Q: How can a small protein grip a site that mixes greasy side chains with polar groups and backbone in need of hydrogen bonds? The target is a Bacillus group-specific protein, and the binder has 81 residues.

Target: MKHIKSTLPIQLFEKKYFNIVIAGRTMATIEVLCFDENKYAAQAKIIETNKEISTAVCNPSCFKTLDDALQEIVSLIDEEIKDNDWVKKTIVNTK

Starting binder: GKVSFYVILGGGRVFQVTVEKEDGSEDFSPEIVRAAIEVAKKEARSKEELRNFLEDLLREVKKKGDEELENIILEELEKLN

Predicted structure:
């Protein structure tokens, strides 16, 4: 990507996509925005409710790695879905 | 110096914002928080989107424990009620 040229004043943002899957069911999707080498932000959508969760990135430099951004958005997703019926049934069945 | 950061709204809309700060720090400050809010107020497509942005921003600044920053955001949230 650092060799991409354009005759227009474009910006390129890399995006990475992840699914949160529990026992074969996708519970949420994640999009990680990569602004540059050390700036990552994440957004998620909860499938059942269509609720969107964002790190509200007004300062993307707060996440220096992909893993940090992922950990933050996964933690937010965990809180959002922990009381979901499917999640609770899955926890009971795996003990 | 100049500090540049991104404001991210729904639908993957990204806005780059630049503010002038003496120390050039990228940490949250009243200047950065107010500038982010101004962009969100201008570019949000609904009150709900603006509210979601403000609530997410508040979560981020609470990690700092800075009462001034929190109050700036809370004041804007109160205007939406």
């Amino acid at each position: 990507m650092k060799h991409i040229k354009s005759t227009l004043p474009i910006q390129l943002f890399e995006k990475k996509y992840f699914n949160i899957v529990i026992a074969g069911r996708t519970m949420a999707t994640i999009e990680v925005l990569c602004f540059d080498e050390n700036k990552y932000a994440a957004q998620a959508k909860i499938i059942e409710t269509n609720k969107e969760i964002s790190t509200a990135v007004c300062n993307p430099s707060c996440f220096k790695t992909l893993d940090d951004a992922l950990q933050e958005i996964v933690s937010l997703i965990d809180e959002e879905i922990k009381d979901n019926d499917w999640v609770k049934k899955t926890i009971v069945n795996t003990k | 110096g100049k500090v540049s950061f991104y404001v991210i709204l729904g639908g993957g809309r990204v806005f780059q914002v630049t503010v002038e700060k003496e120390d050039g720090s990228e940490d949250f400050s009243p200047e950065i928080v107010r500038a982010a809010i101004e962009v969100a107020k201008k570019e949000a497509r609904s009150k709900e989107e603006l509210r979601n942005f403000l609530e997410d921003l508040l979560r981020e600044v609470k990690k700092k424990g800075d009462e001034e920053l929190e109050n700036i955001i809370l004041e804007e949230l109160e205007k939406l009620n």

A: It has to cover the nonpolar parts without stranding the polar ones. At the start, the binder's first strand lies against target F13, F35 and V57, and its second helix reaches target S54, E72 and L76. All structures and binding outcomes here are computed, with none measured experimentally.

Q: The first trial makes F5I and I8F in the binder. F5 touches target C58, while I8 meets target F35 and pairs backbones with V57. What happens?

A: Predicted binding is reduced, and the binder has no reliable placement. Phenylalanine may crowd position 8, but either change could be responsible.

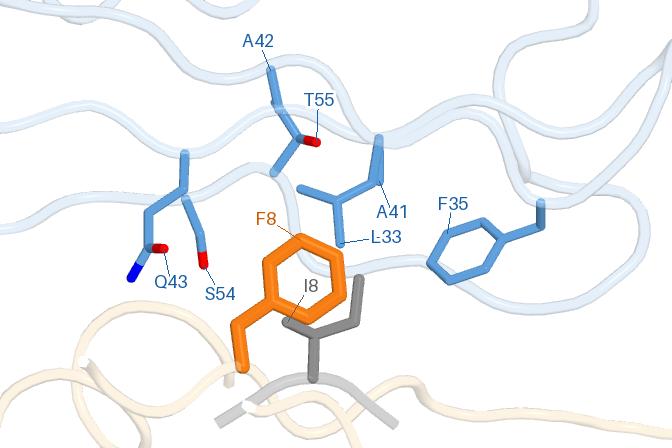
I8F near target F35 and Q43, with old side chains gray, new ones orange and target residues blue. Throughout, dashed lines are the polar contacts of just the one model drawn; only those that persist from model to model count as bonds in the text.

Q: What about I32M, in the first helix, where I32 has no consistent target contact?

A: Computed binding goes up, making this the current lead. M32 only grazes target N59 and P60, but binder I8 switches its backbone pairing to target A56, so the gain may come from reseating the strand.

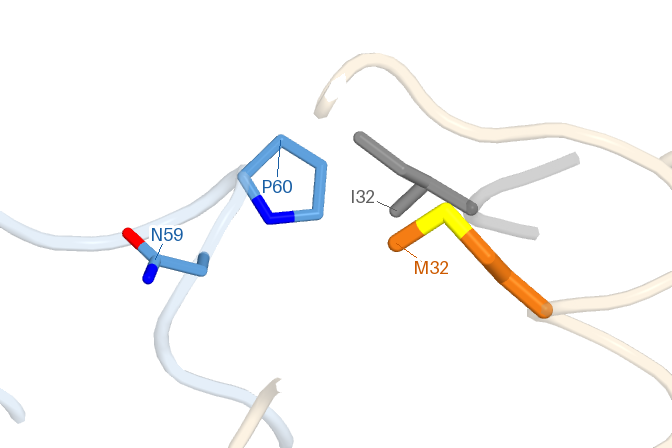
I32M beside target N59 and P60.

Q: Next come Y6F, E55I and R59Q. Y6 contacts target F13, F35 and C58, E55 has no regular partner, and R59 bonds to target S54's backbone and touches L76.

A: This variant is predicted to bind more weakly. F6 keeps target F35 but shifts its backbone pairing from C58 to N59, and neither I55 nor Q59 engages. Either loss could matter.

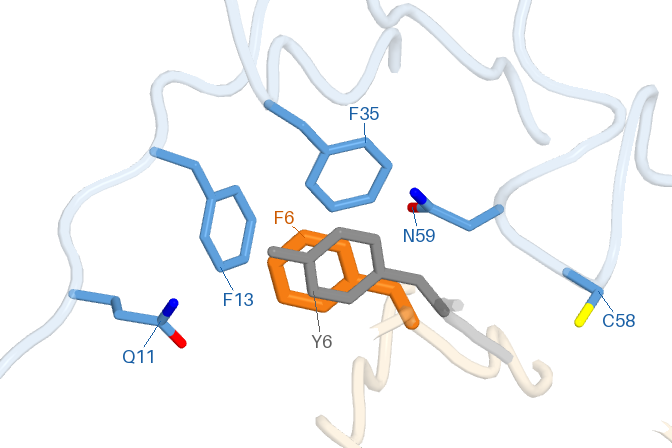
Y6F among target F13, F35, C58 and N59.

Q: And I8N with G11R? I8 nestles against target L33, F35, A56 and V57, while loop residue G11 skims K15, Q43 and E52.

A: Computed binding goes down. Both new residues make only glancing contact, and backbone bonds to target Q43 disappear. Asparagine probably suits this greasy patch poorly, though G11R may contribute.

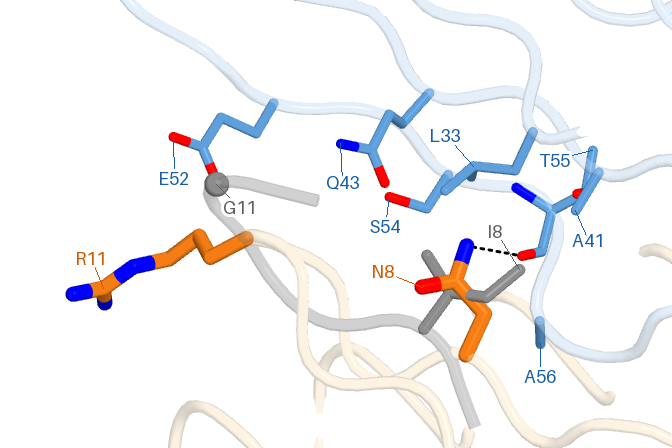
I8N and G11R near target L33, Q43 and E52.

Q: L9 bonds through its backbone to target Q43. What does L9V do?

A: Predicted binding is essentially unchanged, and the current lead stays. V9 has no lasting contact, suggesting that this bond is dispensable.

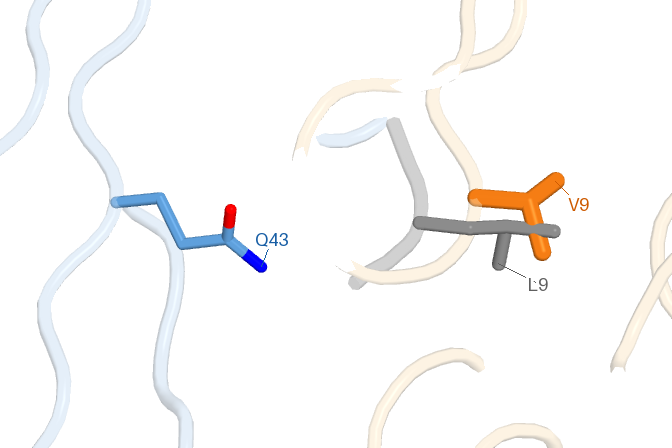
L9V next to target Q43.

Q: In the second helix, L57 rests against target A56. How does L57N fare?

A: It is predicted to destabilize the complex. N57 touches target V57 instead, and binder Y6 and I8 lose their backbone bonds to target C58 and A56. Leucine's nonpolar bulk may hold that pairing in place.

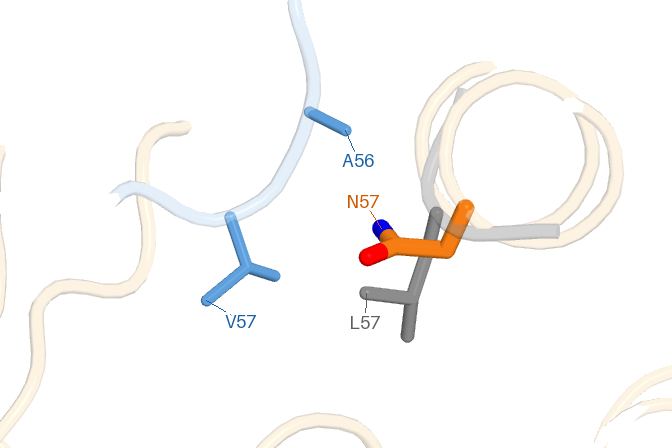
L57N by target A56 and V57.

Q: Now E26L and E60R. E26 brushes target N59 and P60, and E60 touches T55, bonds to S61 and sits near the like-charged E72.

A: Predicted binding is weaker. L26 settles against target N59 and P60, and R60 bonds to the backbone of T55, V57 and S61. These gains don't explain the drop, although binder L57 loses target A56.

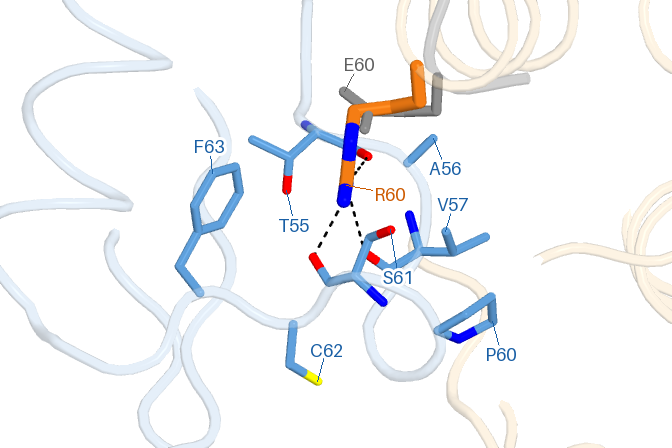
E60R near target T55, V57, S61 and F63.

Q: What of G12P, F28Y and F53R? G12's backbone bonds to target K15 and Q43, F28 covers V57 and P60, and F53 touches A56.

A: Computed binding falls sharply, leaving no dependable model of the complex. Proline may distort the loop, or arginine may put charge in a nonpolar spot, but the effects can't be separated.

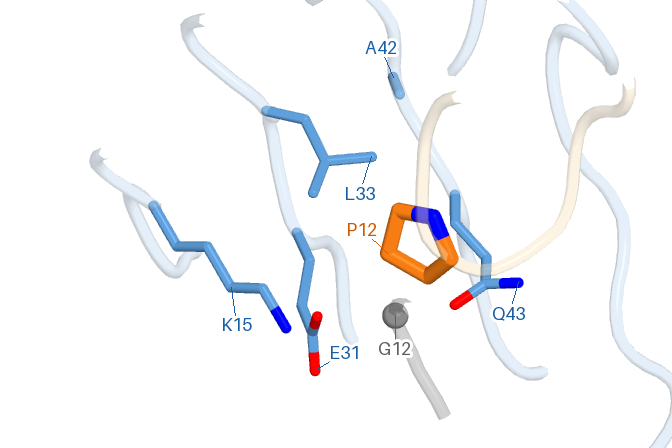
G12P overlaid on the earlier design's pose, near target K15 and Q43.

Q: Suppose R59P alone replaces the arginine that reaches target S54 and L76.

A: Predicted binding is reduced. P59 holds neither partner, and the first strand's pairing slips along the target. Proline may also disturb the helix.

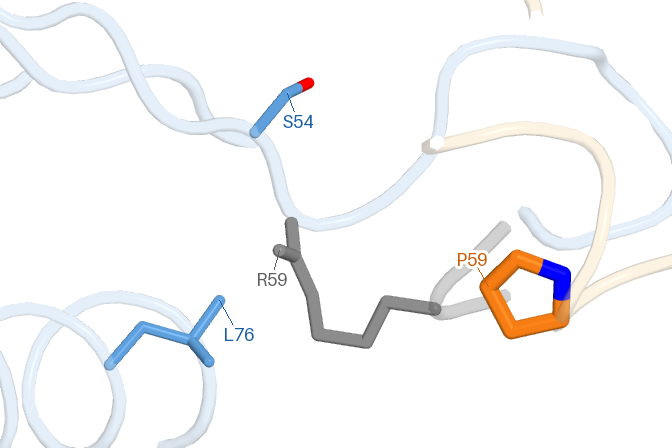
R59P with target S54 and L76.

Q: How about E26L with L57S, replacing a light touch on target N59 and P60 and a contact with A56?

A: The pair is predicted to bind more weakly. L26 meets target P60, S57 hardly reaches V57, and binder I8 lets go of A56 and V57. This resembles L57N, again suggesting that position 57 supports the strand.

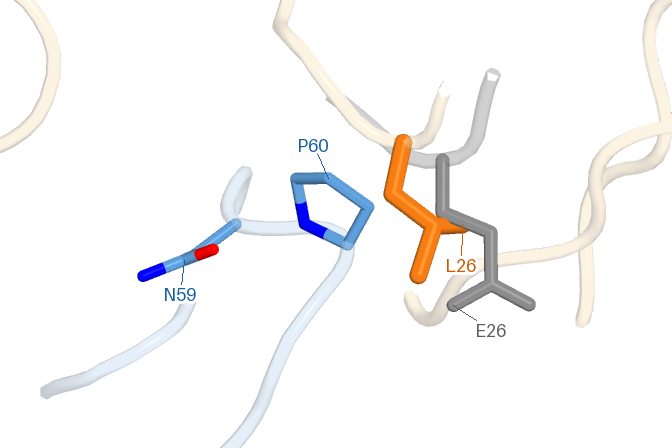
E26L beside target N59 and P60.

Q: Then D56H and E60I? D56 touches target I53 and bonds to S54's side chain and backbone, while E60 touches T55 and bonds to S61.

A: Computed binding goes down. H56 keeps the bond to target S54's backbone and reaches L76, but I60 cannot bond to S61. Removing the acid near target E72 seems insufficient by itself.

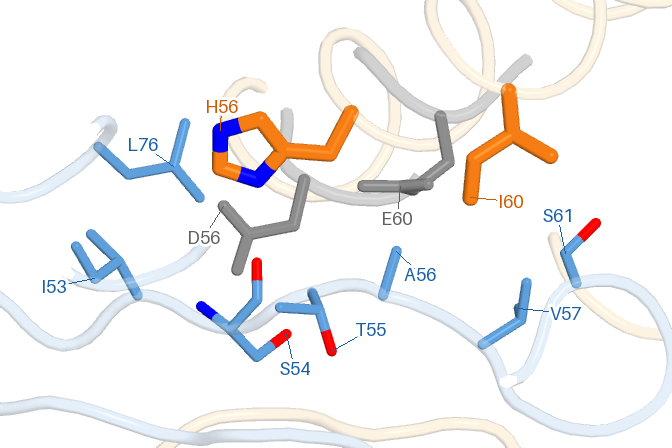
D56H and E60I around target S54, S61 and L76.

Q: What if R59H takes over from the arginine contacting target S54 and L76?

A: Predicted binding is weaker. H59 only skims target E72, and binder D56 loses a bond to target S54. Arginine's reach probably matters in this design.

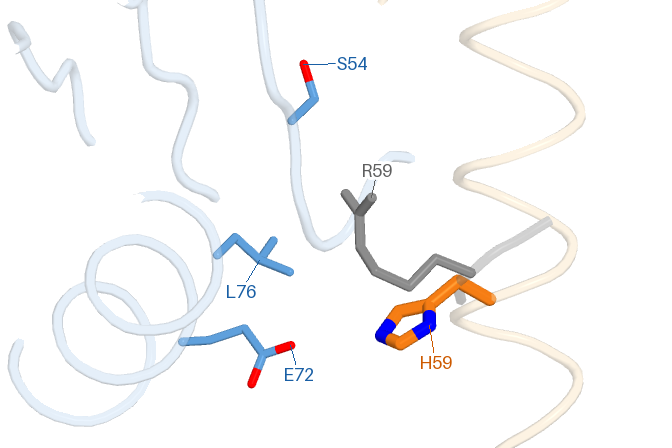
R59H near target S54, E72 and L76.

Q: Consider L9A, D27E and R59Y. L9's backbone bonds to target Q43, D27 grazes P60, and R59 reaches S54 and L76.

A: Together they are predicted to destabilize the complex greatly, and its arrangement becomes uncertain. Losing R59 fits the earlier trials, but needn't account for the whole fall.

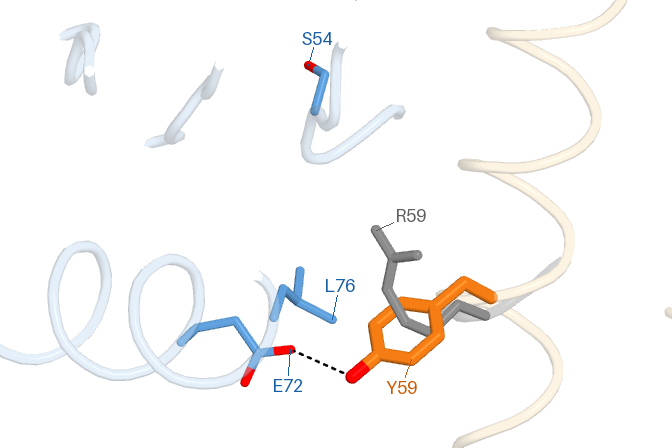
R59Y alongside target S54, E72 and L76.

Q: And F5I with F28L? F5 now touches target N59, and F28 lies over V57 and P60.

A: Computed binding drops. Both new side chains move to target C58, while binder Y6 loses its packing with target F13 and C58, and I8 its bond to A56. The paired strand seems displaced.

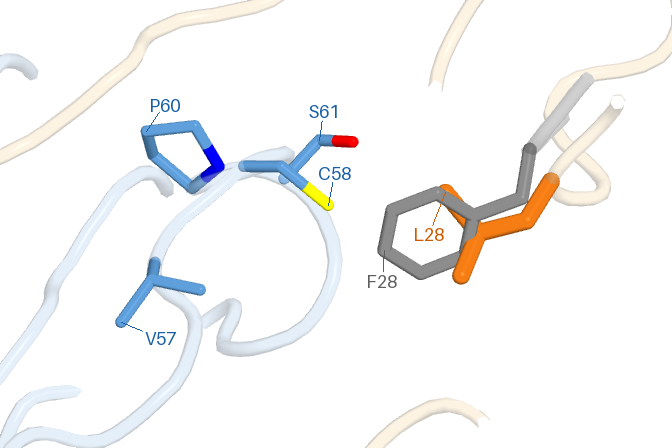
F28L near target V57, C58 and P60.

Q: Next are S4P and I8L. S4 brushes target N59, and I8 touches L33, F35, A56 and V57.

A: Predicted binding is improved, and both changes enter the current lead. P4's backbone bonds to target N59, while L8 contacts Q43, S54 and A56 and keeps the A56 pairing. Proline may steady the strand's start, or leucine may fit better; neither is tested alone.

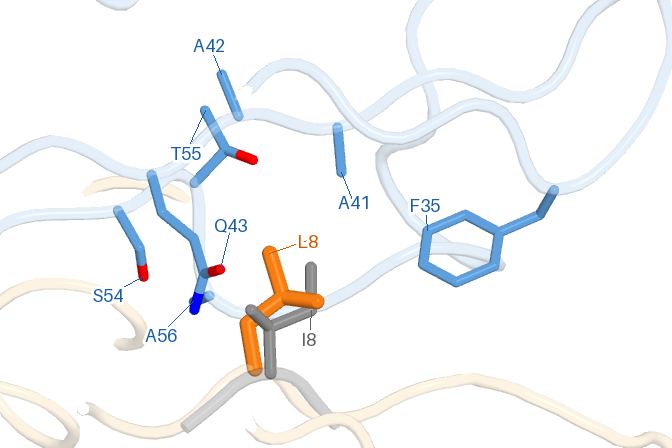
I8L among target Q43, S54 and A56.

Q: What follows from G12I and E26K? G12's backbone bonds to target K15, and E26 now touches N59 and forms a salt bridge with K39.

A: Predicted binding is far weaker, with no trustworthy docking. Lysine could repel target K39, and isoleucine could strain the glycine loop.

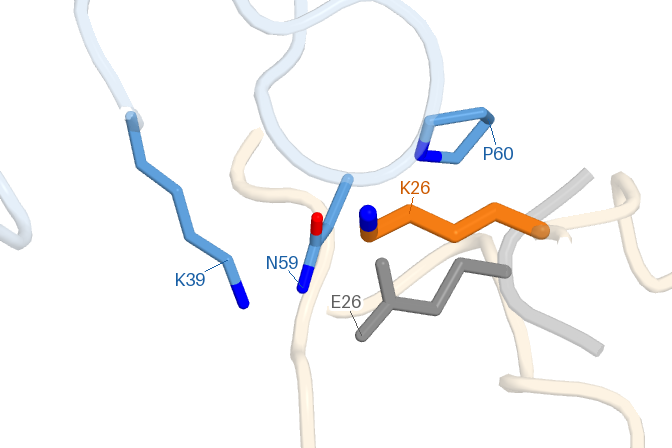
E26K overlaid on the earlier design's pose, near target K39, N59 and P60.

Q: Take L8N, M32F and K63Y. L8 contacts target Q43, S54 and A56, M32 touches P60, and K63 forms a salt bridge with E72.

A: Computed binding goes down steeply, and no convincing complex emerges. A nonpolar anchor and a charge pair are removed together, so the cause stays open.

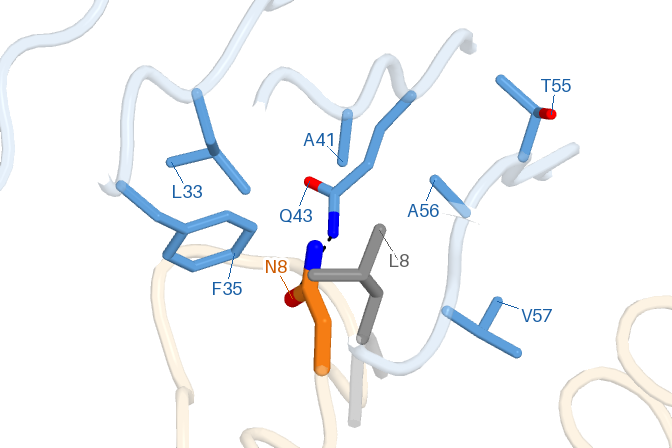
L8N near target L33, F35 and A56.

Q: How do Q16K and D27L compare? Q16, on the second strand, bonds to target Q11, and D27 grazes P60.

A: The variant is predicted to bind more weakly. Both new residues touch those partners only faintly, and binder Y6 and L8 lose their pairing with target C58 and A56. The missing amide bond may contribute.

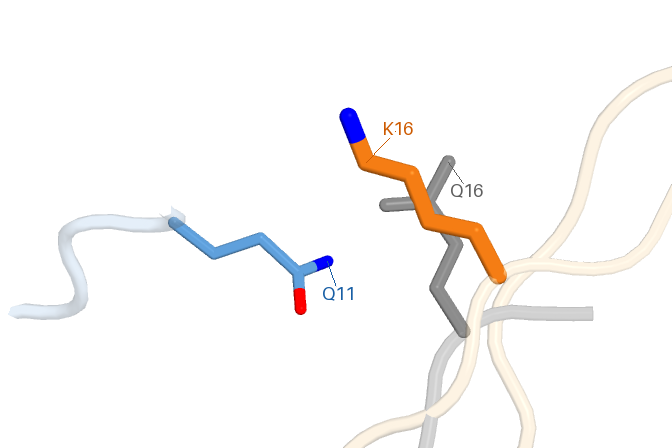
Q16K facing target Q11.

Q: What about F28L, D56S and E60N? F28 covers target V57, P60 and S61, D56 touches I53 and A56 and bonds to S54, and E60 bonds to S61 near E72.

A: Predicted binding is stronger, and all three are kept. L28 retains the same partners, S56 bonds to target S54's backbone, and N60 bonds to S61 and T55's backbone. Unlike arginine or isoleucine, asparagine offers hydrogen bonds without charge, which may relieve repulsion from target E72. No change earns sole credit, and F28L also appeared in a weaker variant.

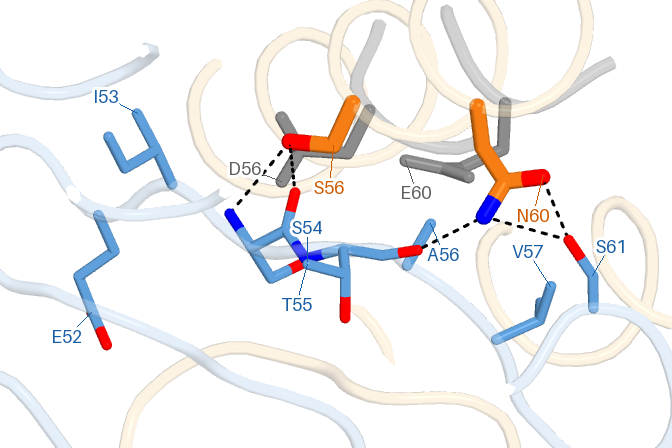
D56S and E60N along target S54, T55 and S61.

Q: Which design is best overall?

A: This last one, carrying S4P, I8L, F28L, I32M, D56S and E60N. It is predicted to bind much more tightly than the start, with a confidently modelled interface.

Final binder: GKVPFYVLLGGGRVFQVTVEKEDGSEDLSPEMVRAAIEVAKKEARSKEELRNFLESLLRNVKKKGDEELENIILEELEKLN

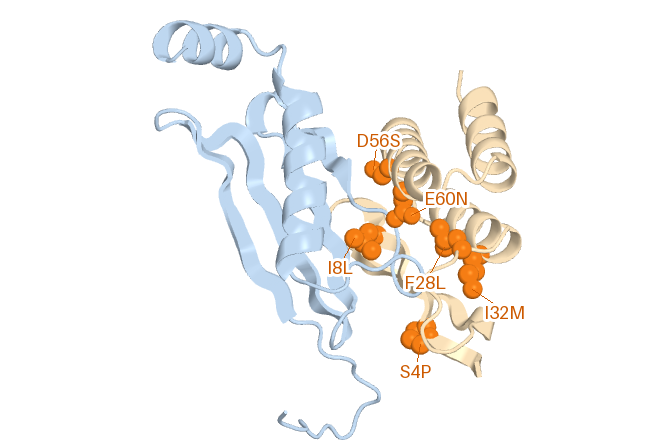
The final complex, with the target pale blue, the binder pale orange and changed side chains as orange spheres.

Q: So what does this target want from a binder?

A: The predictions favor a strand pairing binder Y6 with target C58 and binder L8 with target A56, with an aromatic at 6 against target F13 and F35 and an aliphatic side chain at 8. Nonpolar binder residues F5, L28, M32, F53 and L57 cover the target stretch from A56 to P60. Around them, neutral polar S56, N60 and Q16 bond to target S54, S61 and Q11.

The predictions argue against a small polar residue at binder position 57 and against replacing R59, although its bond to target S54 is absent from the final model. Asparagine or phenylalanine at 8, replacing G12, and leucine or lysine at 26 also look unfavorable, though these appear only alongside other changes.